# Reading a nanobody interface: substitutions against a Sel1 repeat protein

Target, Sel1 repeat family protein from Parvularcula (possibly one domain of it): MSIETRIEEILSAERVPSADEMYRMGIEASTGVEGGGVDLVAAHKWFNLAALQGNEEAMFYRRQITEEMDSRQVAAAQRDAREWLRKHRPAVTPAA

Starting binder, a nanobody (VHH) of 112 residues: EVQLVESGGGLVQAGGSLRLSCVASGITSISSIMAWYRQPPGNERDWVATILVDLAAYADSVKGRFTVSRDNAKNTLYLQMNSLEPEDTATYYCWDNKNKIWGQGTLVTVSS

Predicted structure:
């Protein structure tokens, strides 16, 4: 089973990855395991999401990789994290 | 100005070992993300290993045989290569992700 297939299965089942799974996804994106290509925007997104769920190691590595990113990359990662949360959180009742 | 200089390459027989060094100058510290790439003769540059602070990832072809490490006090990145094979023959390049620079390369030749 490919990595893409596994990720798609998680999203199709609407399962939220654990903080540890998000942390590992951040490590993989920041080291480029499958192609040697570092994707710091994706890494920052996953570390940010893992940190929001209490993963302290993700907080540390997010800070480290941020020093390697420009402001456009950080803004993109922050937008991607917000969009991910919107898609994977229960809908909230509009202000009533 | 930041410069990376690789060293430690040479001719070695299959099964042998080499340790490559990549020394950075013109900076106070090397990037949190550093990498090794290699370019076999007549081929494109291939990823070998990346280190994020103290965590490393490796290409499948070198996993278990190569180890990347860093010495921040010396601004140096290392690649320990064990159990070398003829297919490891290449020019090895150091990559500093923060500064977006390559070293000049060091040639490794593994004879059978």
């Amino acid at each position: 089973m490919s990595i893409e297939t596994r990720i798609e299965e998680i999203l199709s089942a609407e399962r939220v990855p654990s903080a540890d799974e998000m942390y590992r996804m951040g490590i993989e994106a920041s080291t480029g395991v499958e192609g040697g290509g570092v994707d710091l925007v994706a890494a920052h997104k996953w570390f940010n999401l893992a940190a929001l769920q209490g993963n302290e190691e993700a907080m540390f590595y997010r800070r480290q990789i941020t020093e390697e990113m420009d402001s456009r990359q950080v803004a993109a990662a922050q937008r991607d994290a917000r969009e991910w949360l919107r898609k994977h959180r229960p809908a909230v009742t509009p202000a009533a | 100005e930041v410069q990376l200089v690789e060293s430690g390459g040479g001719l070695v027989q299959a099964g042998g070992s080499l340790r490559l060094s990549c020394v950075a100058s013109g900076i106070t510290s090397i990037s949190s993300i550093m990498a090794w790439y290699r370019q076999p003769p007549g081929n494109e540059r291939d990823w070998v290993a990346t280190i994020l602070v103290d965590l490393a990832a490796y290409a499948d072809s070198v996993k278990g045989r190569f180890t990347v490490s860093r010495d921040n006090a010396k601004n140096t990145l290392y690649l320990q290569m064990n159990s070398l094979e003829p297919e490891d023959t290449a020019t090895y390049y150091c990559w500093d992700n923060k500064n977006k620079i390559w070293g000049q390369g060091t040639l490794v030749t593994v004879s059978s």

Residues are numbered sequentially along each chain as shown, not by an antibody scheme. Every structure and every statement about binding in these notes is computed from structure-based prediction; nothing here has been measured.

Sel1 repeats are short helical repeats. The site combines helix residues with a glycine-rich loop, and it offers three kinds of surface. One is greasy and aromatic: I27, F60 and Y61. One is polar and acidic: Q64, E67 and E68. The third is the loop around G32, V33 and G36.

In the starting model, the binder's CDR1 and CDR3 face the acidic end. S31 and N97 hydrogen-bond to the target's E68, S32 hydrogen-bonds to Q64, and I33 and K98 lie against E68. CDR2 covers the greasy part: L52, V53 and L55 contact Y61, D54 hydrogen-bonds to it, and T50 hydrogen-bonds to the backbone of T31. From the framework, W47 rests on the loop and Y37 hydrogen-bonds to the backbone of G36.

Each mutant below is compared with the parent, meaning the best design so far.

## 1. L55→E / N97→R / K98→Y

Once the L55→E / N97→R / K98→Y mutant is considered, binding to the target is expected to decrease greatly relative to the parent, which is kept. In the parent, L55 in CDR2 sits against the target's I27 and Y61, while N97 and K98 in CDR3 both engage E68. The mutant yields no reliable pose, so its new contacts are unknown. A likely factor is charge: glutamate is a poor match for a greasy patch, and K98→Y gives up a positive charge beside an acidic residue. The three substitutions cannot be separated.

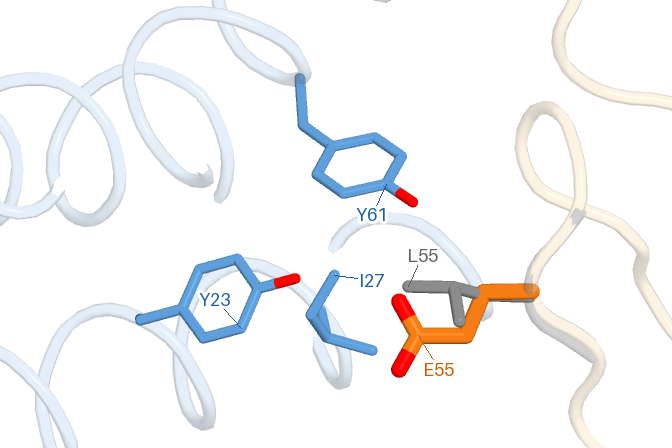
Close-up of L55→E laid onto the earlier design's pose, with the old side chain gray, the new one orange and the target's Y23, I27 and Y61 blue. The close-ups each come from a single predicted structure, whose polar contacts are dashed; some don't hold up in repeat predictions, and the text doesn't count them.

## 2. I33→T

I33→T, within the binding region of the binder, is predicted to disfavor binding to the target, so the parent stands. I33 belongs to CDR1 and lies against the target's E68. Threonine is smaller and more polar, so it probably offers less greasy surface to bury here. The mutant's own contacts cannot be read with confidence.

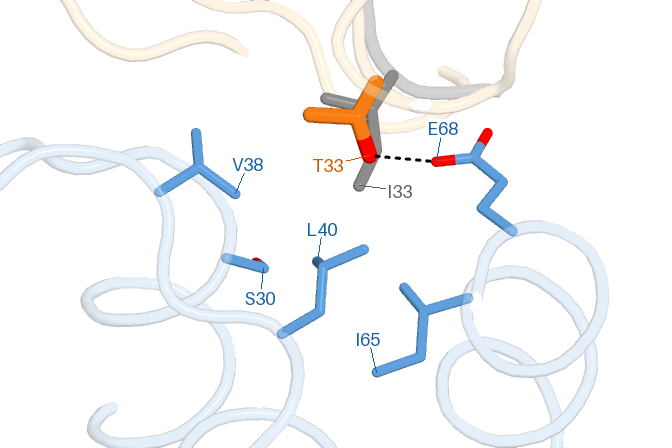
Close-up of I33→T with the target's S30, V38, L40, I65 and E68.

## 3. L52→V

The L52→V mutant, set against the parent, is predicted to be a much weaker binder of the target, and it is not carried forward. L52 is a CDR2 residue whose side chain rests on the target's Y61. Valine is just as greasy in character but smaller, so lost reach is a reasonable guess. With no dependable pose for the mutant, it remains a guess.

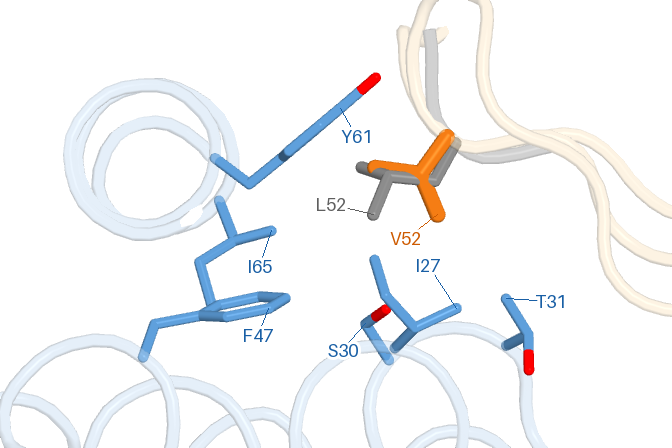
Close-up of L52→V with the target's I27, S30, T31, F47, Y61 and I65.

## 4. S32→G

With S32→G, the predicted hold of the binder on the target loosens, and the parent is retained. In CDR1, the S32 side chain hydrogen-bonds to the target's Q64, while its backbone hydrogen-bonds to E68. Glycine has no side chain, so the bond to Q64 cannot form, which may account for the loss. Whether the backbone bond survives is unclear, because the mutant's pose is uncertain.

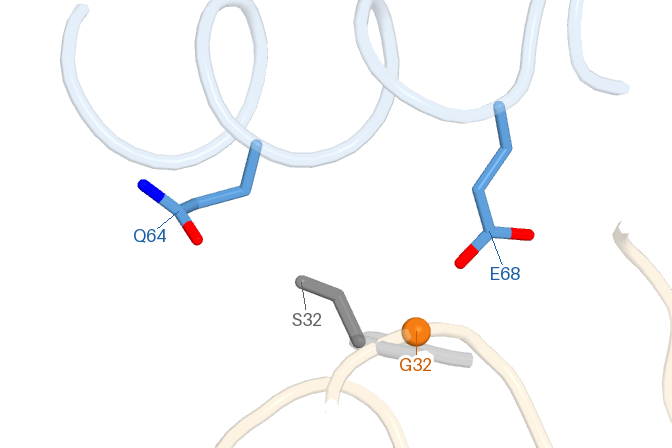
Close-up of S32→G with the target's Q64 and E68.

## 5. S31→K / V53→R / L55→T

Once the S31→K / V53→R / L55→T mutant is considered, binding is expected to decrease greatly relative to the parent, which remains in place. The parent's S31 hydrogen-bonds to the target's E68, V53 rests on F60, Y61 and Q64, and L55 covers I27 and Y61. The model does not settle on a trustworthy arrangement for the replacements. Two greasy CDR2 side chains become polar or charged at an aromatic surface, a plausible source of the trouble. Lysine near E68 looks sensible on charge alone, but this mutant cannot test it separately.

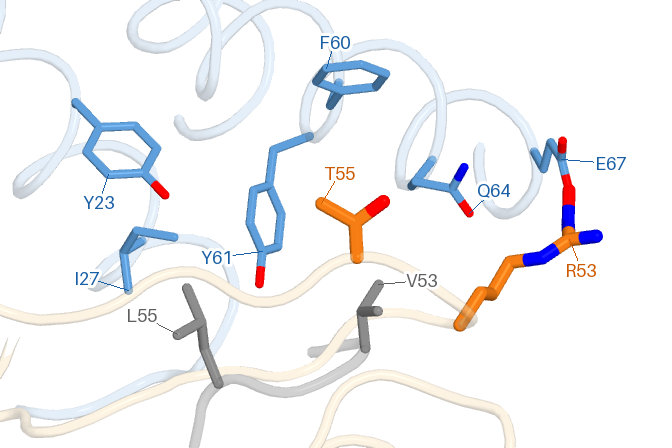
Close-up of V53→R and L55→T with the target's Y23, I27, F60, Y61, Q64 and E67.

## 6. I30→M / S32→H / L55→Y

I30→M / S32→H / L55→Y, in and around the binding region, is predicted to favor binding to the target, and all three substitutions pass into the new parent. Y55 keeps the contacts L55 had with the target's I27 and Y61. H32 now lies against E68, in place of the serine's hydrogen bonds to Q64 and E68. Position 30 has no steady contact before or after, while N97 gains one with V38. An aromatic ring at 55 suits a greasy, aromatic patch, which may help, but the gain belongs to the trio.

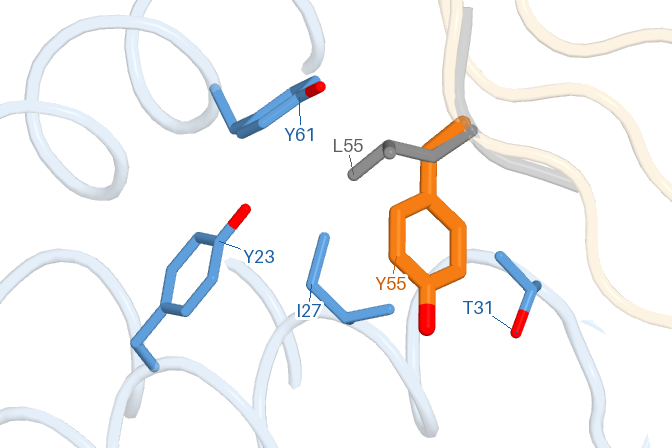
Close-up of L55→Y with the target's Y23, I27, T31 and Y61.

## 7. L52→Q

The L52→Q mutant, set against the parent, is predicted to be a much weaker binder of the target, so the parent does not change. L52 still covers the target's Y61 in the parent. Glutamine is not much different in size but is polar, and the likely cost is putting an amide where a greasy side chain was buried. No confident contacts are available for Q52.

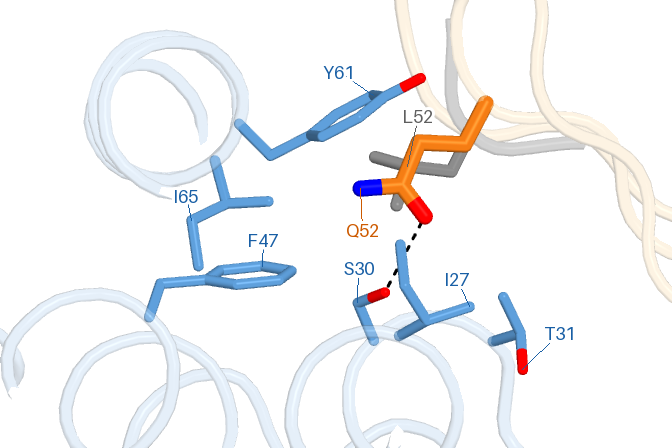
Close-up of L52→Q with the target's I27, S30, T31, F47, Y61 and I65.

## 8. T50→I / Y55→S / N97→R

With T50→I / Y55→S / N97→R, the predicted hold of the binder on the target loosens greatly, and none of the three is kept. The parent's T50 side chain hydrogen-bonds to the backbone of the target's T31, Y55 lies over I27 and Y61, and N97 touches V38. Isoleucine cannot make the hydrogen bond, and serine lacks the ring, so either could contribute. The mutant's pose is too uncertain to show which matters most.

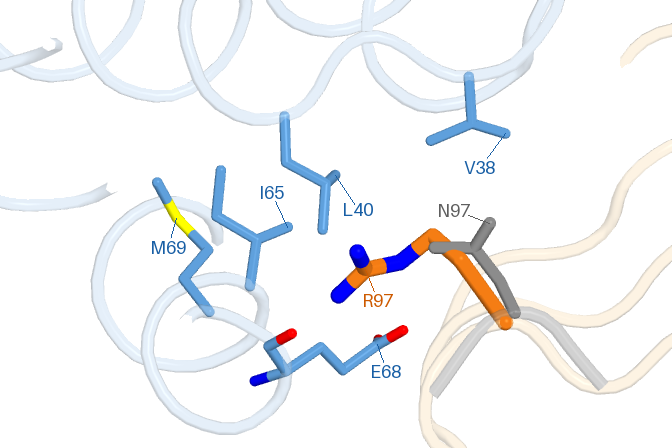
Close-up of N97→R laid onto the earlier design's pose, with the target's V38, L40, I65, E68 and M69.

## 9. L52→I

Once the L52→I mutant is considered, binding is expected to decrease greatly relative to the parent, which is held over. Isoleucine has the same number of atoms as leucine and is similarly greasy, but it branches at a different point. That suggests the shape of the side chain facing the target's Y61 matters as well as its greasiness. The mutant's contacts are not resolved well enough to confirm it.

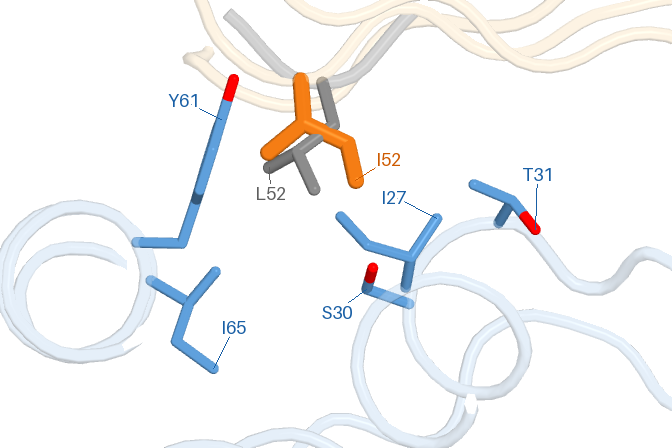
Close-up of L52→I with the target's I27, S30, T31, Y61 and I65.

## 10. N99→R

N99→R, in CDR3, is predicted to favor binding to the target strongly, and R99 joins the parent. Neither N99 nor R99 makes a steady contact with the target. The differences appear in CDR1: S31 gains a hydrogen bond to E68, and H32 gains a hydrogen bond to Q64 and rests on it, while I33 gives up its contacts with E68. An added positive charge may generally suit an acidic target surface, but the contacts do not show how R99 produces so large an effect.

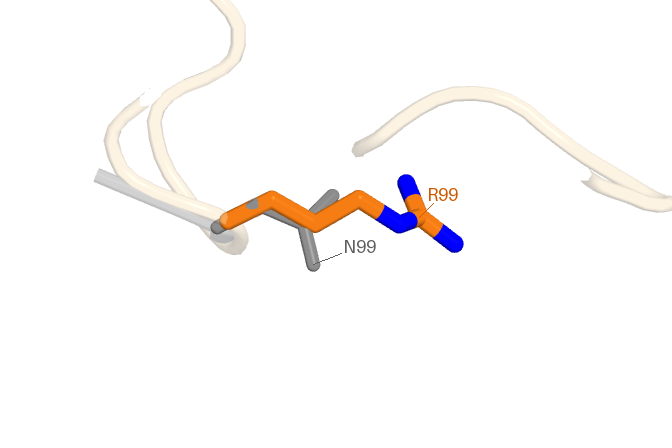
Close-up of N99→R, with no target residue close enough to be drawn.

## 11. S31→R / H32→Y / D54→G

The S31→R / H32→Y / D54→G mutant, set against the parent, is predicted to be a much weaker binder of the target, and the parent is preserved. There, S31 hydrogen-bonds to the target's E68, H32 hydrogen-bonds to Q64 and E67, and D54 hydrogen-bonds to Y61. Glycine has no side chain to replace the D54 bond, which is one probable loss. Arginine's charge near E68 evidently does not rescue the combination, though no reliable pose shows why.

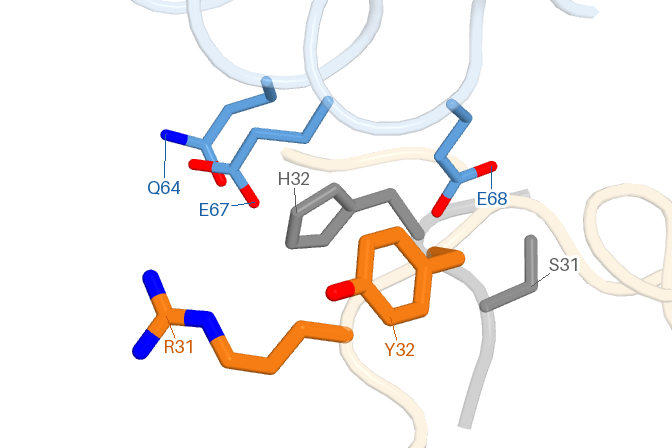
Close-up of S31→R and H32→Y laid onto the earlier design's pose, with the target's Q64, E67 and E68.

## 12. H32→P

With H32→P, the predicted hold of the binder on the target loosens, and H32 stays in the parent. P32 still rests on the target's Q64 and E68, but the hydrogen bonds to Q64 and E67 and the backbone bond to E68 are gone. Nearby, I33 and N97 pick up contacts with E68, A57 meets V33, and N97 leaves V38. Proline's side chain cannot hydrogen-bond, and the new contacts apparently do not make up for that.

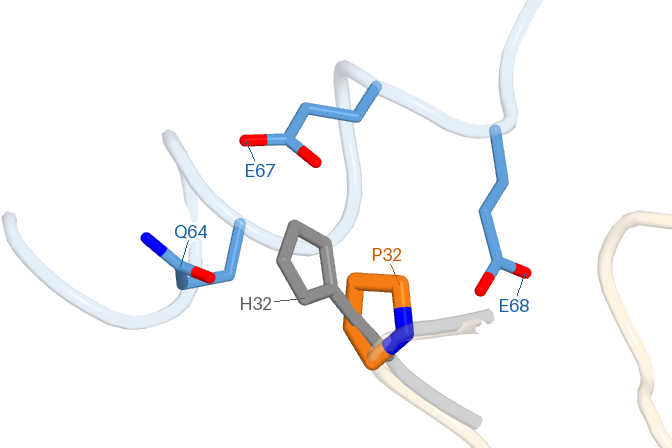
Close-up of H32→P with the target's Q64, E67 and E68.

## 13. L52→E

Once the L52→E mutant is considered, binding is expected to decrease greatly relative to the parent, which carries on unchanged. The substitution puts a negative charge where leucine covers the target's Y61. Burying a charge against a greasy, aromatic surface is usually costly, and that is the simplest reading. The pose itself is not dependable.

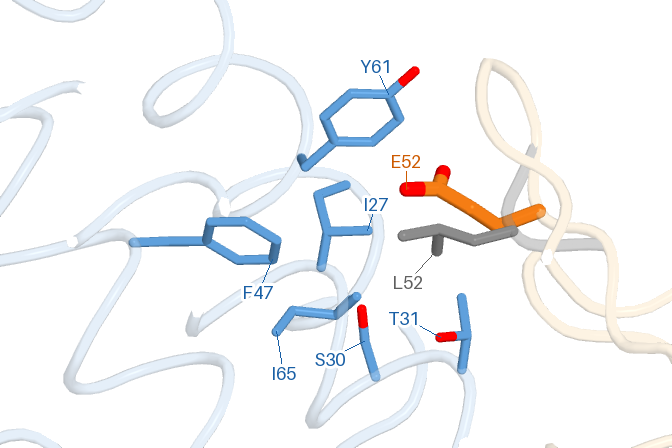
Close-up of L52→E laid onto the earlier design's pose, with the target's I27, S30, T31, F47, Y61 and I65.

## 14. A56→P

A56→P, in CDR2, is predicted to favor binding to the target, and P56 enters the parent. Neither residue makes a steady contact with the target, and no other contact is seen to change. Proline is more rigid than alanine and might steady the loop, but the contacts neither support nor exclude this.

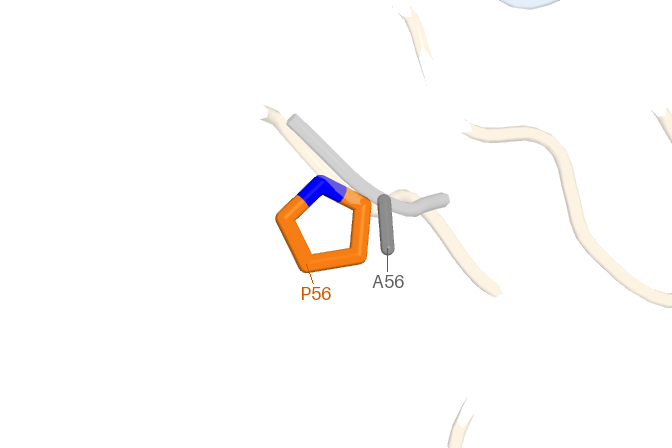
Close-up of A56→P, with no target residue close enough to be drawn.

## 15. V53→L

The V53→L mutant, set against the parent, is predicted to be a much weaker binder of the target, and V53 is retained. L53 still rests on the target's F60, Y61 and Q64, just as valine did. What disappears is the neighboring hydrogen bond from D54 to Y61. The larger leucine may crowd this spot and disturb its neighbor.

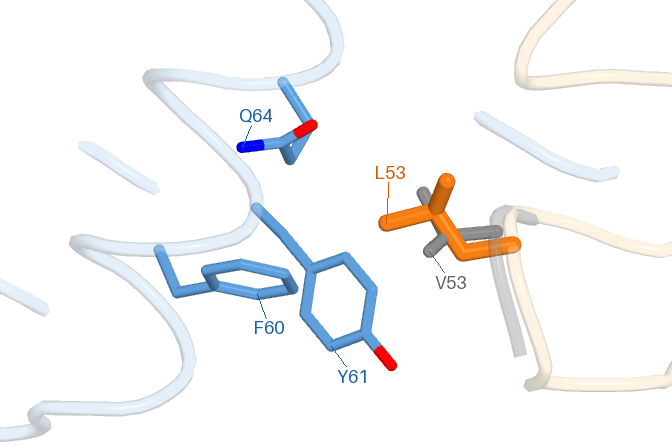
Close-up of V53→L with the target's F60, Y61 and Q64.

## 16. L52→I

With L52→I, now tried in the newer parent, the predicted hold of the binder on the target loosens greatly, and L52 remains. This time the pose is clear: I52 keeps its contact with the target's Y61 and adds one with S30. Contacts alone therefore do not explain the loss. A poorer fit of the differently branched side chain is possible.

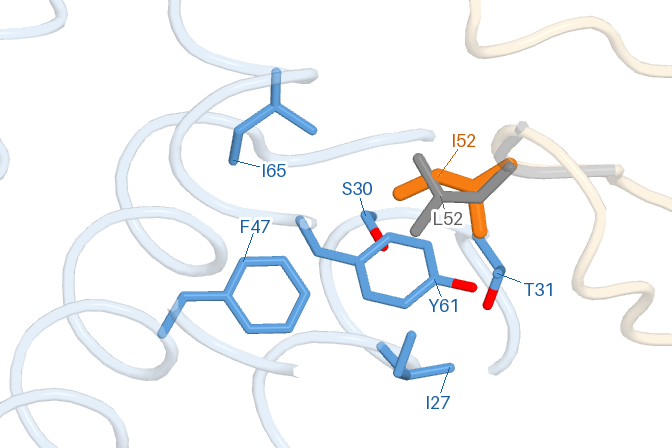
Close-up of L52→I with the target's I27, S30, T31, F47, Y61 and I65.

## The final design

The best design is the parent that emerged from A56→P. It carries I30→M, S32→H, L55→Y, A56→P and N99→R, and is predicted to bind far more strongly than the starting binder.

Final binder: EVQLVESGGGLVQAGGSLRLSCVASGITSMSHIMAWYRQPPGNERDWVATILVDYPAYADSVKGRFTVSRDNAKNTLYLQMNSLEPEDTATYYCWDNKRKIWGQGTLVTVSS

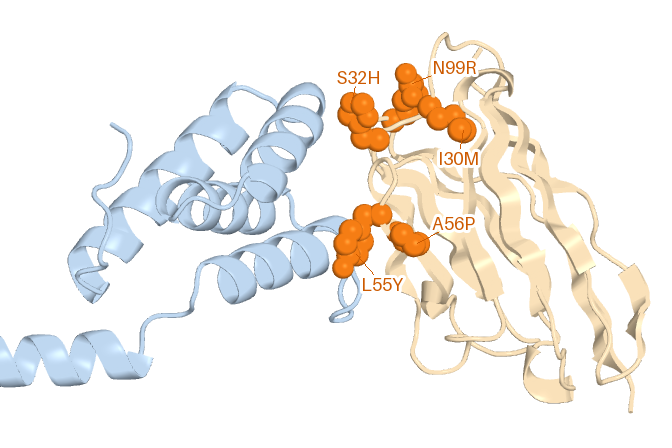
The whole final complex, with the target pale blue, the binder pale orange, and the side chains that differ from the start shown as orange spheres.

## What this target wants from a binder

The predictions favor a greasy CDR2 surface against the target's I27, F60 and Y61. Position 52 is the clearest case: it wants leucine, since valine, isoleucine, glutamine and glutamate are each predicted to cost a great deal on their own. Position 53 favors the compact valine; leucine alone is predicted to do much worse, and arginine appears only in a losing combination. At 55, tyrosine belongs to a winning trio, while glutamate, threonine and serine appear only in losing ones, so a large greasy or aromatic side chain is the sensible but unproven choice.

At the acidic end, position 32 favors a side chain that can hydrogen-bond. Histidine serves in the final model, and glycine and proline are each predicted to weaken binding; tyrosine was tried only in company. Position 33 favors isoleucine over threonine. Keeping S31, T50, D54, N97 and K98 is prudent, because each makes a modelled contact, but their replacements were tested only in groups. In particular, adding positive charge at 31 or 97 to court E68 has no support here.

Finally, look beyond direct contacts. R99 and P56 touch nothing steadily, yet each is predicted to help on its own, for reasons the contacts leave open.